# Minibinder mutations against a Streptomycetaceae HTH MarR-type domain-containing protein

Target sequence: MATPDHPPAAPAAPAESPRAEERIAADLAAVVSLLMRRMRAASSQGALTPSQRAVVGRLYTEGPTTTAALARAELVRPQSMRMILSALEEQALVERAPHPTDGRQVVFSVTEWGRQAIASVRQAKQSWLLDAIDTRLDAAERRTLAEATELLKRLVQE

Starting binder, 63 residues: SEETKDLKNQLFNEFKRLVEEGASDEEIEEFIDRAVEKMKSRGVSAPAIRKFLELLLFYYYLF

Predicted starting complex, target first:
């Protein structure tokens, strides 16, 4: 009895199986993205528009910047950028100062209060995560998560 | 350099559009991967790439 469907044809598909590392990488990236979105939602300090968030983010990460430079970077007219900056000043998140080498220009920067407000938002996001860990995971699962966290630190290489 | 600043601004503006249009988690991740590779191919330093990722995380995550 001849069986044309013998197993040797099936083993030729080792290239078919995504490597475990490829699945881990894809799953990890997806879960990290979801976790970040949940933490953003949990801190819902939604007083800022998308444009205001972008400007604060640039000032926070890149340092003091002029209105003209921000307008160019954000592809908006200078008048629009002045309105965004005015709104942020009203919230005490940014302040203006004379330009260090051209006294006719001003630069904007994040205020000390603004930095403290940003730190408070970050703490609120961590509080959500702590609560989620406390309510959704048992002790064994928390240990597993701690071990996984150590592995993640190794991946990002300090 | 001016070329690096222009690239960063272009990529951040594109990222903002993706976020505000409701891009899926997969689309966001694919964008970040492409943006990092593009910056590397243009000779952008690792510290500059890290600052750019900080800006993305600030925009998407912090608020």
């Amino acid at each position: 009895m001849a069986t044309p469907d013998h197993p040797p044809a099936a083993p030729a598909a080792p290239a078919e199986s995504p490597r475990a590392e490829e699945r881990i990488a894809a799953d990890l990236a997806a879960v990290v993205s979801l976790l970040m979105r949940r933490m953003r939602a949990a801190s819902s300090q939604g007083a800022l528009t998308p444009s205001q968030r972008a400007v604060v983010g640039r000032l926070y990460t890149e340092g003091p910047t002029t209105t003209a430079a921000l307008a160019r970077a954000e592809l908006v007219r200078p008048q629009s950028m002045r309105m965004i900056l005015s709104a942020l000043e009203e919230q005490a998140l940014v302040e203006r100062a004379p330009h260090p080498t051209d006294g006719r220009q001003v630069v904007f920067s994040v205020t000390e209060w603004g930095r403290q407000a940003i730190a408070s938002v970050r703490q609120a996001k961590q509080s959500w995560l702590l609560d989620a860990i406390d309510t959704r995971l048992d002790a064994a699962e928390r240990r597993t998560l701690a071990e996984a966290t150590e592995l993640l630190k190794r991946l990002v290489q300090e | 350099s001016e070329e690096t600043k222009d690239l960063k601004n272009q990529l951040f503006n594109e990222f903002k559009r993706l976020v505000e249009e409701g891009a899926s988690d997969e689309e966001i991740e694919e964008f970040i991967d492409r943006a990092v590779e593009k910056m590397k191919s243009r000779g952008v330093s690792a510290p500059a790439i890290r600052k750019f990722l900080e800006l993305l995380l600030f925009y998407y995550y912090l608020f």

The site on this MarR-type protein was mostly helical and rich in arginine. Target Arg37, Arg40, Arg53, Arg58, Arg122 and Lys125 lay among nonpolar residues such as Met36, Met39, Ala54, Val56 and Ile118. The starting binder met this surface mainly with its first and third helices.

All structures and outcomes here came from computation, and none was measured in an experiment. Each round was compared with the template, the best design up to that point. Mutations always refer to the binder.

## Round 1: p.Asn13Asp + p.Tyr59Arg

By the model, this pair made the binder less likely to bind. In the template, Asn13 in helix 1 hydrogen-bonded to the backbone of target Ala73, and Tyr59 in helix 3 packed against target Arg53 and Ala54. The variant could not be placed reliably. Arginine may have been repelled by the nearby positive charges, or aspartate may have been unable to replace the amide as a hydrogen-bond donor. The starting design was kept.

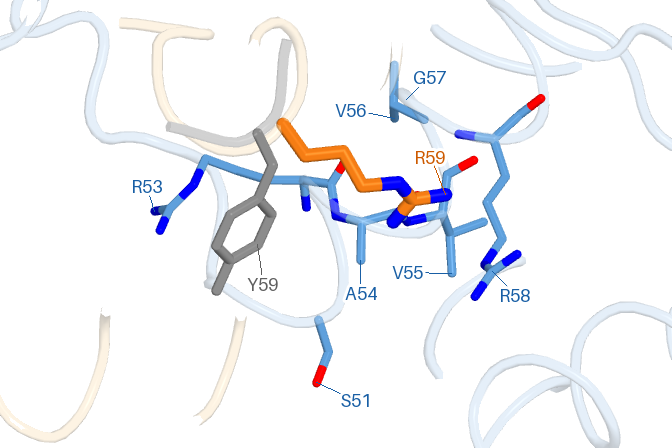
Close-up of p.Tyr59Arg laid onto the template's pose, with the old side chain gray, the new one orange, and target residues including Arg53, Ala54 and Arg58 blue. These views use one predicted model apiece and draw its polar contacts as dashes; the text follows the consensus of the predictions, so the two can differ.

## Round 2: p.Asn9Asp + p.Leu57Glu

Predicted affinity increased, and this variant became the template. At binder position 9, a hydrogen bond to target Arg58 became a salt bridge, while packing on target Ala73 was preserved. In helix 3, Leu57 had lacked a lasting contact, whereas Glu57 formed a salt bridge with target Arg122. Both acids complemented the basic site, which plausibly explained the gain, although their shares could not be separated.

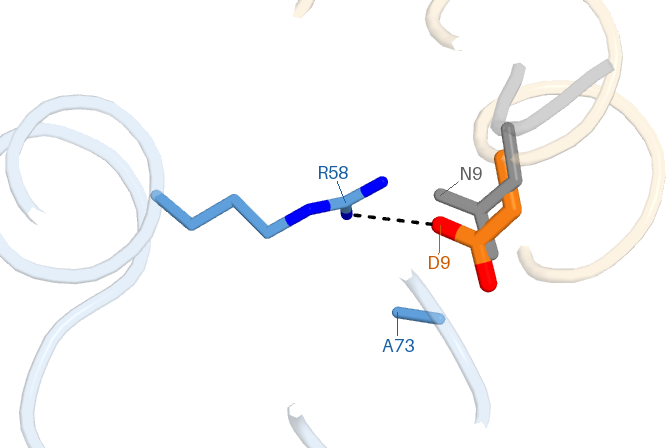
Close-up of p.Asn9Asp with target Arg58 and Ala73.

## Round 3: p.Ile32Val + p.Tyr61Phe

Predicted affinity was essentially unchanged, so the template stayed. Binder position 32, in helix 2, had no persistent target contact with either side chain. In helix 3, Phe61 reproduced the tyrosine's packing on target Met36 and Lys125 and its backbone hydrogen bond to Lys125. The hydroxyl therefore appeared dispensable.

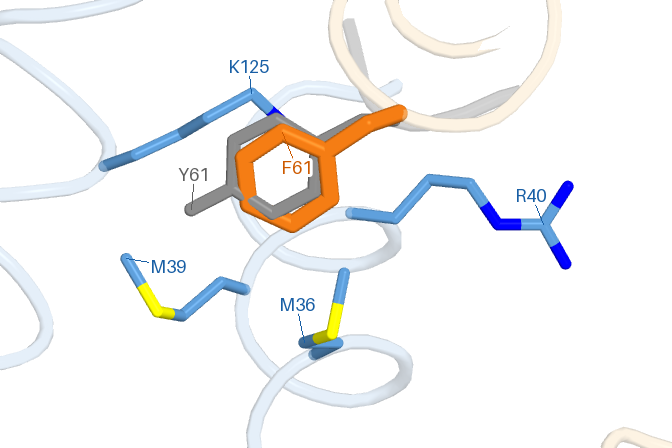
Close-up of p.Tyr61Phe with target Met36, Met39, Arg40 and Lys125.

## Round 4: p.Asp6Glu + p.Tyr61Phe

The model rated this variant about as likely to bind as the template, and it was not adopted. Neither acid at position 6 of helix 1 engaged the target consistently. Binder Phe61 kept the packing on target Met36 and the backbone bond to target Lys125, and losing its packing on that lysine had no evident cost.

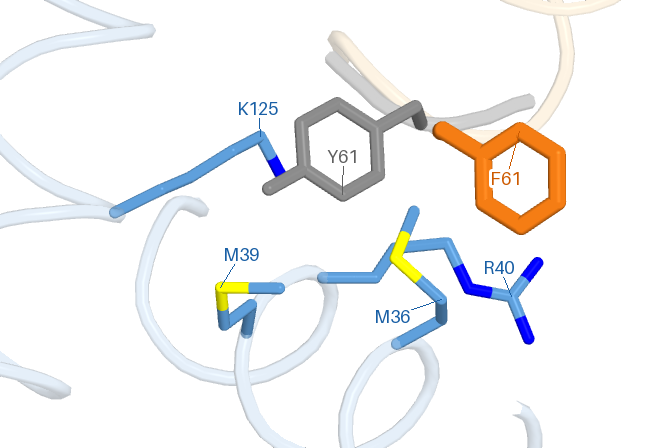
Close-up of p.Tyr61Phe beside target Met36, Met39, Arg40 and Lys125.

## Round 5: p.Tyr61Leu + p.Leu62Phe

These mutations decreased predicted affinity and were dropped. Binder Leu61 retained target Met36 and the backbone bond to target Lys125, but stopped packing on the lysine. Binder Leu62 had rested on target Val121 and Arg122; Phe62 kept Val121 and traded Arg122 for Arg53 and Ile118. Since the same loss at position 61 was tolerated in round 4, the cause may have been the missing ring there or the extra bulk at 62.

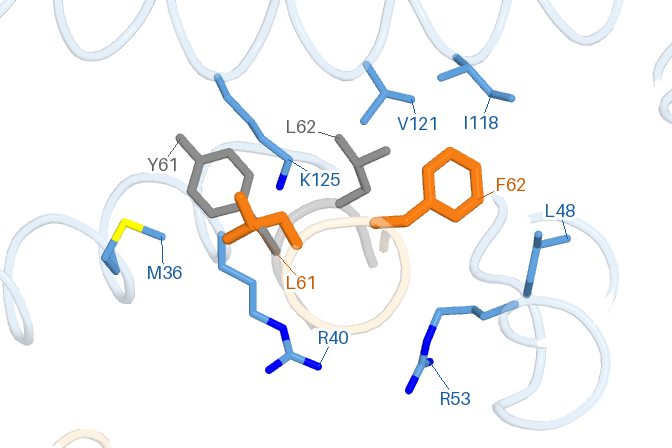
Close-up of p.Leu62Phe + p.Tyr61Leu with target Met36, Arg53, Ile118, Val121 and Lys125.

## Round 6: p.Phe12Tyr + p.Tyr59Gly

The variant was far less likely to bind, by the model, and was set aside. Binder Phe12 had covered target Ala54 and Arg58 from helix 1, and binder Tyr59 had lain against target Pro50, Arg53 and Ala54. No dependable pose remained. Glycine removes a whole side chain and tends to destabilize helices, making it the likelier cause, though the added hydroxyl at 12 could also have interfered.

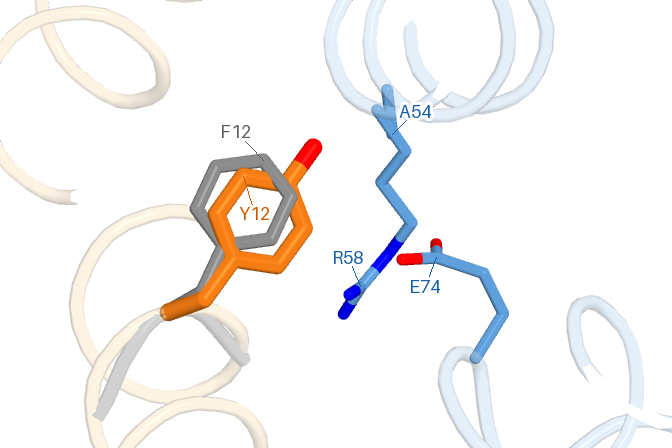
Close-up of p.Phe12Tyr laid onto the template's pose, near target Ala54, Arg58 and Glu74.

## Round 7: p.Lys51Val + p.Leu55Tyr + p.Glu57Phe + p.Phe63Ala

Predicted affinity decreased sharply, leaving the template in place. Binder Lys51 had only grazed target Thr61, Leu55 had fitted against target Gly57 and Arg58, Glu57 had paired with target Arg122, and the terminal Phe63 had packed on target Leu48 and Arg53. The model found no convincing complex. Crowding by Tyr55 and loss of the salt bridge were both plausible explanations.

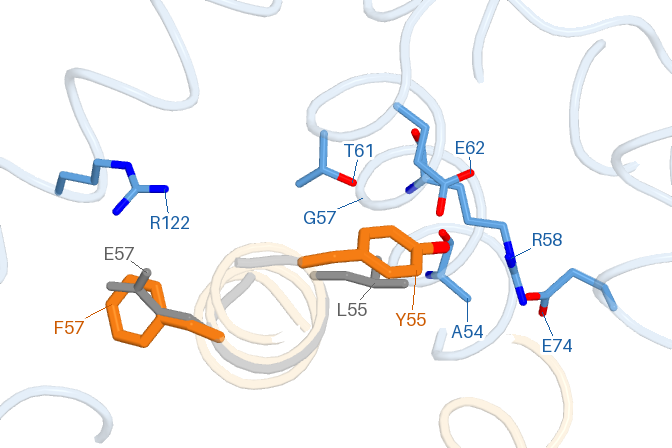
Close-up of p.Leu55Tyr + p.Glu57Phe laid onto the template's pose, with target Gly57, Arg58 and Arg122.

## Round 8: p.Lys16Gln + p.Tyr61Phe + p.Leu62Met + p.Phe63Ala

A large increase in predicted affinity made this combination the template. In helix 1, Gln16 hydrogen-bonded to target Glu74, replacing the lysine's salt bridge there and its packing on target Ala54. Binder Phe61 lost the backbone bond to target Lys125 but extended its packing from Met36 and Lys125 to target Met39, Arg40 and Arg122. Binder Met62 kept target Val121 and exchanged Arg122 for Arg53, while Ala63 gave up target Leu48 and only brushed Arg40 and Arg53.

Elsewhere, binder Arg50 gained a salt bridge with target Glu158, and binder Lys51 settled against target Thr61. Because p.Tyr61Phe had brought no gain in rounds 3 and 4, its broader contact probably depended on the accompanying mutations. A smaller terminal residue and a flexible methionine may have let the ring seat more fully.

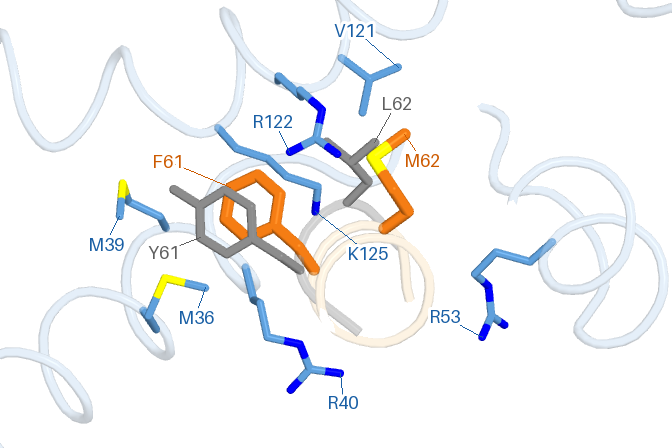
Close-up of p.Tyr61Phe + p.Leu62Met with target Met36, Met39, Arg40, Arg53, Val121, Arg122 and Lys125.

## Round 9: p.Glu54Gln + p.Glu57Gln

This pair lowered predicted affinity and was not retained. Binder position 54, in helix 3, stayed in marginal contact with target Thr61, but Gln57 lost the salt bridge to target Arg122 and found no stable substitute. Glutamine has much the same shape as glutamate, so the result suggested that negative charge mattered here.

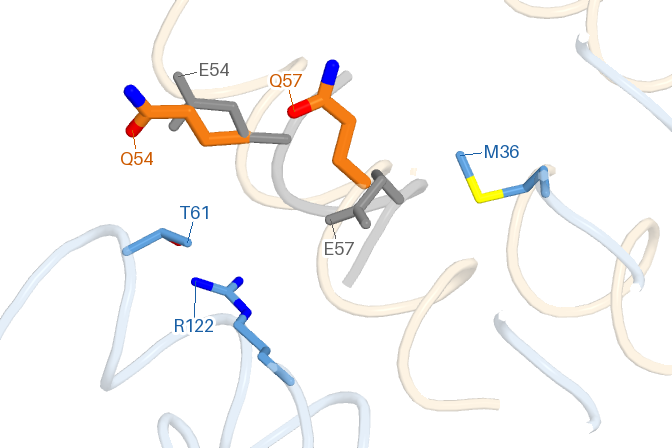
Close-up of p.Glu57Gln + p.Glu54Gln with target Met36, Thr61 and Arg122.

## Round 10: p.Glu29Leu + p.Tyr59Val

Binding became much less likely, by the model, and the template was kept. Binder Glu29, in helix 2, had hydrogen-bonded to target Ser33. Binder Tyr59 had hydrogen-bonded to target Arg53 and packed on it and Ala54. The variant's placement was uncertain, perhaps because leucine could not replace the polar contact and valine was too short to cover the tyrosine's patch.

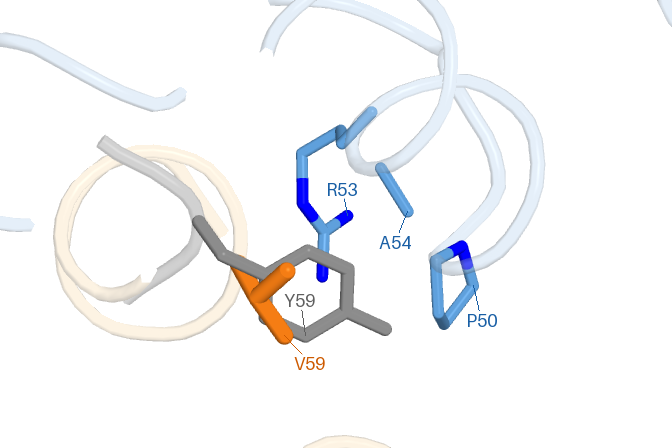
Close-up of p.Tyr59Val with target Pro50, Arg53 and Ala54.

## Round 11: p.Phe61Val + p.Ala63Ile

Predicted affinity fell steeply, and neither mutation was carried forward. Binder Phe61 had spanned target Met36, Met39, Arg40, Arg122 and Lys125, whereas Ala63 had scarcely reached target Arg40 and Arg53. The variant had no reliable pose. Valine probably left the ring's space underfilled, and isoleucine may have crowded the terminus.

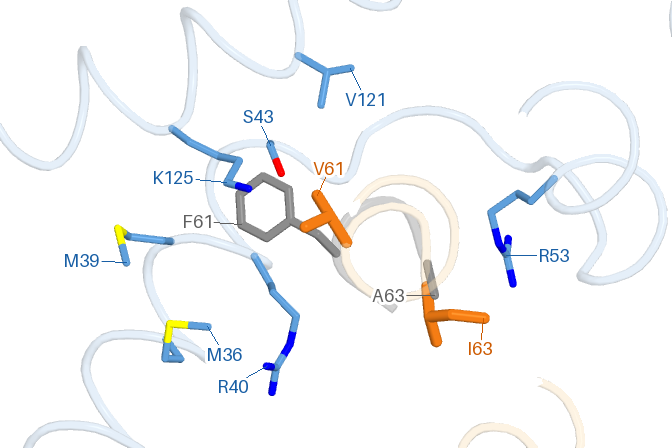
Close-up of p.Phe61Val + p.Ala63Ile with target Met36, Met39, Arg40, Arg53 and Lys125.

## Round 12: p.Asp9Asn + p.Glu57Lys + p.Tyr60Asn + p.Phe61Leu

By the model, this set was far less likely to bind, so it was discarded. It removed the acids paired with target Arg58 and Arg122, the binder Tyr60 ring that packed on target Arg40, and the broadly packed binder Phe61 ring. No trustworthy complex emerged. Binder Lys57 may also have repelled target Arg122, but no single cause could be isolated.

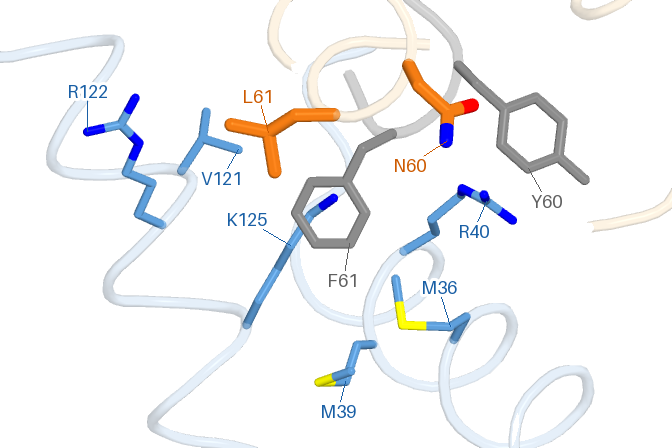
Close-up of p.Phe61Leu + p.Tyr60Asn with target Met36, Met39, Arg40, Arg122 and Lys125.

## Round 13: p.Tyr59Gln + p.Phe61Leu

The outcome was a large decrease in predicted affinity, and the template stood. The mutations removed the rings facing target Arg53 and Ala54 and the patch around target Met36, and the model could not position the variant with confidence. Flat rings can lie along both methionine and arginine side chains, which glutamine and leucine probably did less well.

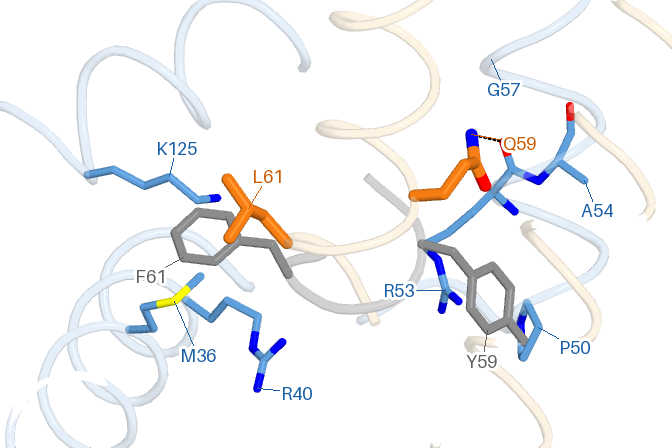
Close-up of p.Phe61Leu + p.Tyr59Gln with target Met36, Arg40, Arg53, Ala54 and Lys125.

## Round 14: p.Arg50Ile + p.Leu55Ile

This variant was rejected as much less likely to bind, by the model. In helix 3, Arg50 had formed the salt bridge to target Glu158, and Leu55 had packed on target Gly57 and Arg58. The resulting pose was unreliable. Besides the lost charge, isoleucine's branching near the backbone may have spoiled a close fit at position 55.

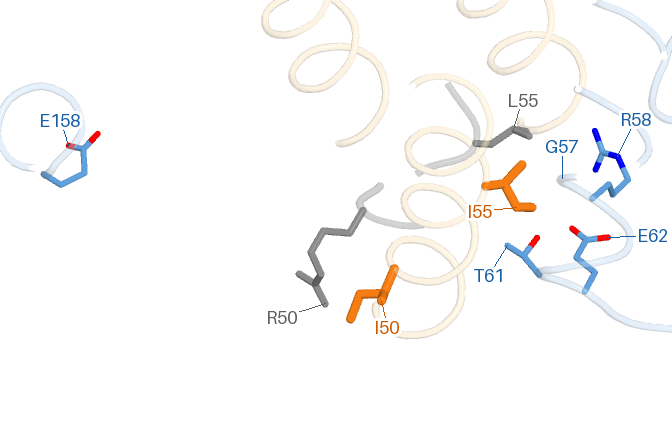
Close-up of p.Leu55Ile + p.Arg50Ile with target Gly57, Arg58 and Glu158.

## Round 15: p.Glu54Gly + p.Glu57Arg

Predicted affinity decreased greatly, and the template was retained. Binder Glu54 had made only light contact with target Thr61, while Glu57 had paired with target Arg122. No well-defined complex was obtained. Arginine facing arginine was presumably unfavorable, and glycine may have loosened helix 3.

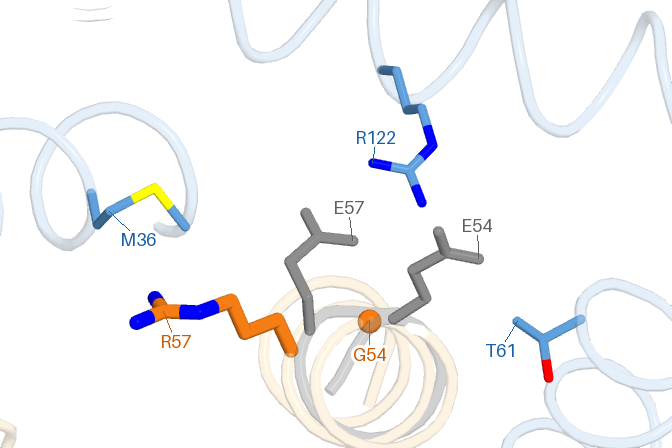
Close-up of p.Glu57Arg + p.Glu54Gly laid onto the template's pose, with target Met36, Thr61 and Arg122.

## Round 16: p.Lys5Gln + p.Asp9Leu + p.Phe12Glu + p.Phe58Gln

These mutations made binding far less likely, by the model, and were not kept. The binder adopted a different pose. Its Leu9 lost target Arg58 and Ala73, and its Gln58 lost the phenylalanine's packing on target Val56, Gly57, Tyr60 and Ile118.

Binder Glu12 left target Ala54 and Arg58 to pack on Pro50 and Ser51, hydrogen-bonding to the serine. Position 5 in helix 1, previously free, now touched target Val76 and Arg77. These new contacts apparently could not compensate for the lost aromatic packing and salt bridge.

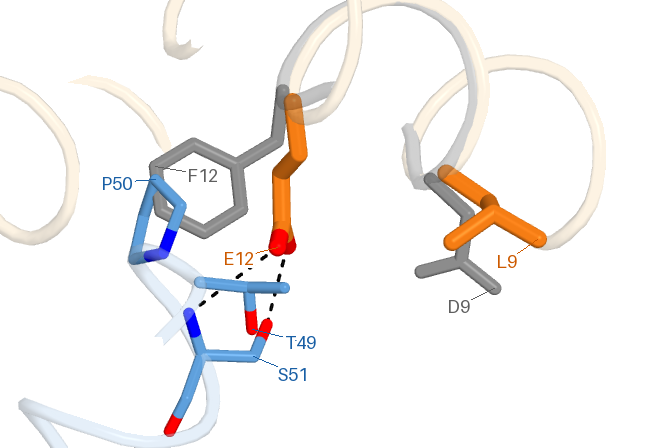
Close-up of p.Phe12Glu + p.Asp9Leu with the old binder laid onto the new pose, near target Thr49, Pro50 and Ser51.

## Round 17: p.Asn13Val + p.Phe15Tyr

Predicted affinity increased, and the variant became the template. Binder Val13 exchanged the hydrogen bond to the backbone of target Ala73 for packing on target Glu74 and Leu75. Position 15, also in helix 1, had no sustained target contact before or after, and binder Lys51 lost its packing on target Thr61. The new nonpolar contact at 13 was the more direct explanation, though it was not tested alone.

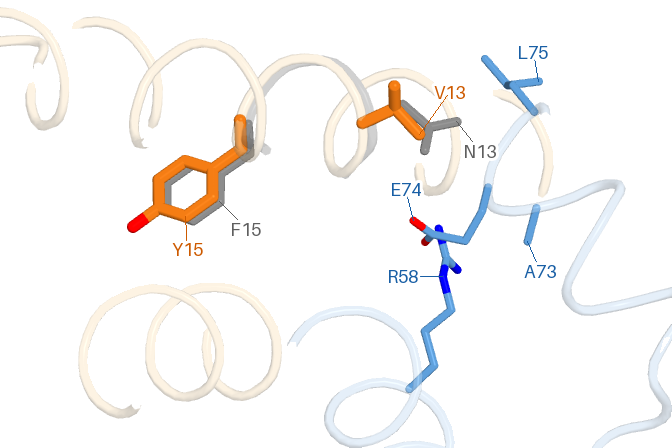
Close-up of p.Asn13Val + p.Phe15Tyr with target Arg58, Ala73, Glu74 and Leu75.

## Final design

The best design came from round 17 and combined the mutations of rounds 2, 8 and 17. Its interface was modelled with confidence, and its predicted affinity was far above that of the starting binder.

Final sequence: SEETKDLKDQLFVEYQRLVEEGASDEEIEEFIDRAVEKMKSRGVSAPAIRKFLELLEFYYFMA

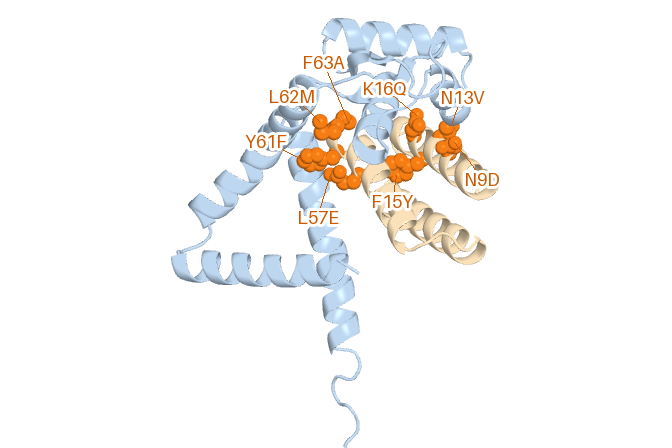
The whole final complex, with the target pale blue, the binder pale orange, and side chains that differ from the start as orange spheres.

## What the target favored

The predictions favored an aromatic cluster on binder helix 3: Phe58 against target Val56, Gly57, Tyr60 and Ile118, Tyr59 against target Pro50, Arg53 and Ala54, Tyr60 against target Met36 and Arg40, and Phe61 across the surface from target Met36 to Lys125. Binder Leu55 and a flexible Met62 completed this packing, followed by a small Ala63. Helix 1 contributed Phe12 on target Ala54 and Arg58, a nonpolar Val13 near target Leu75, and a polar Gln16 at target Glu74.

Around this core, the model favored acids facing arginines. Binder Asp9 and Glu57 paired with target Arg58 and Arg122, and the unmutated Glu20 and Asp25 paired with target Arg53 and Arg37.

The predictions argued against nonaromatic residues at binder positions 59 and 61, neutral or positive residues at 57, larger or β-branched residues at 55, and glycine within helix 3. Every round combined mutations, so these preferences were inferences, best supported at positions 57, 59 and 61.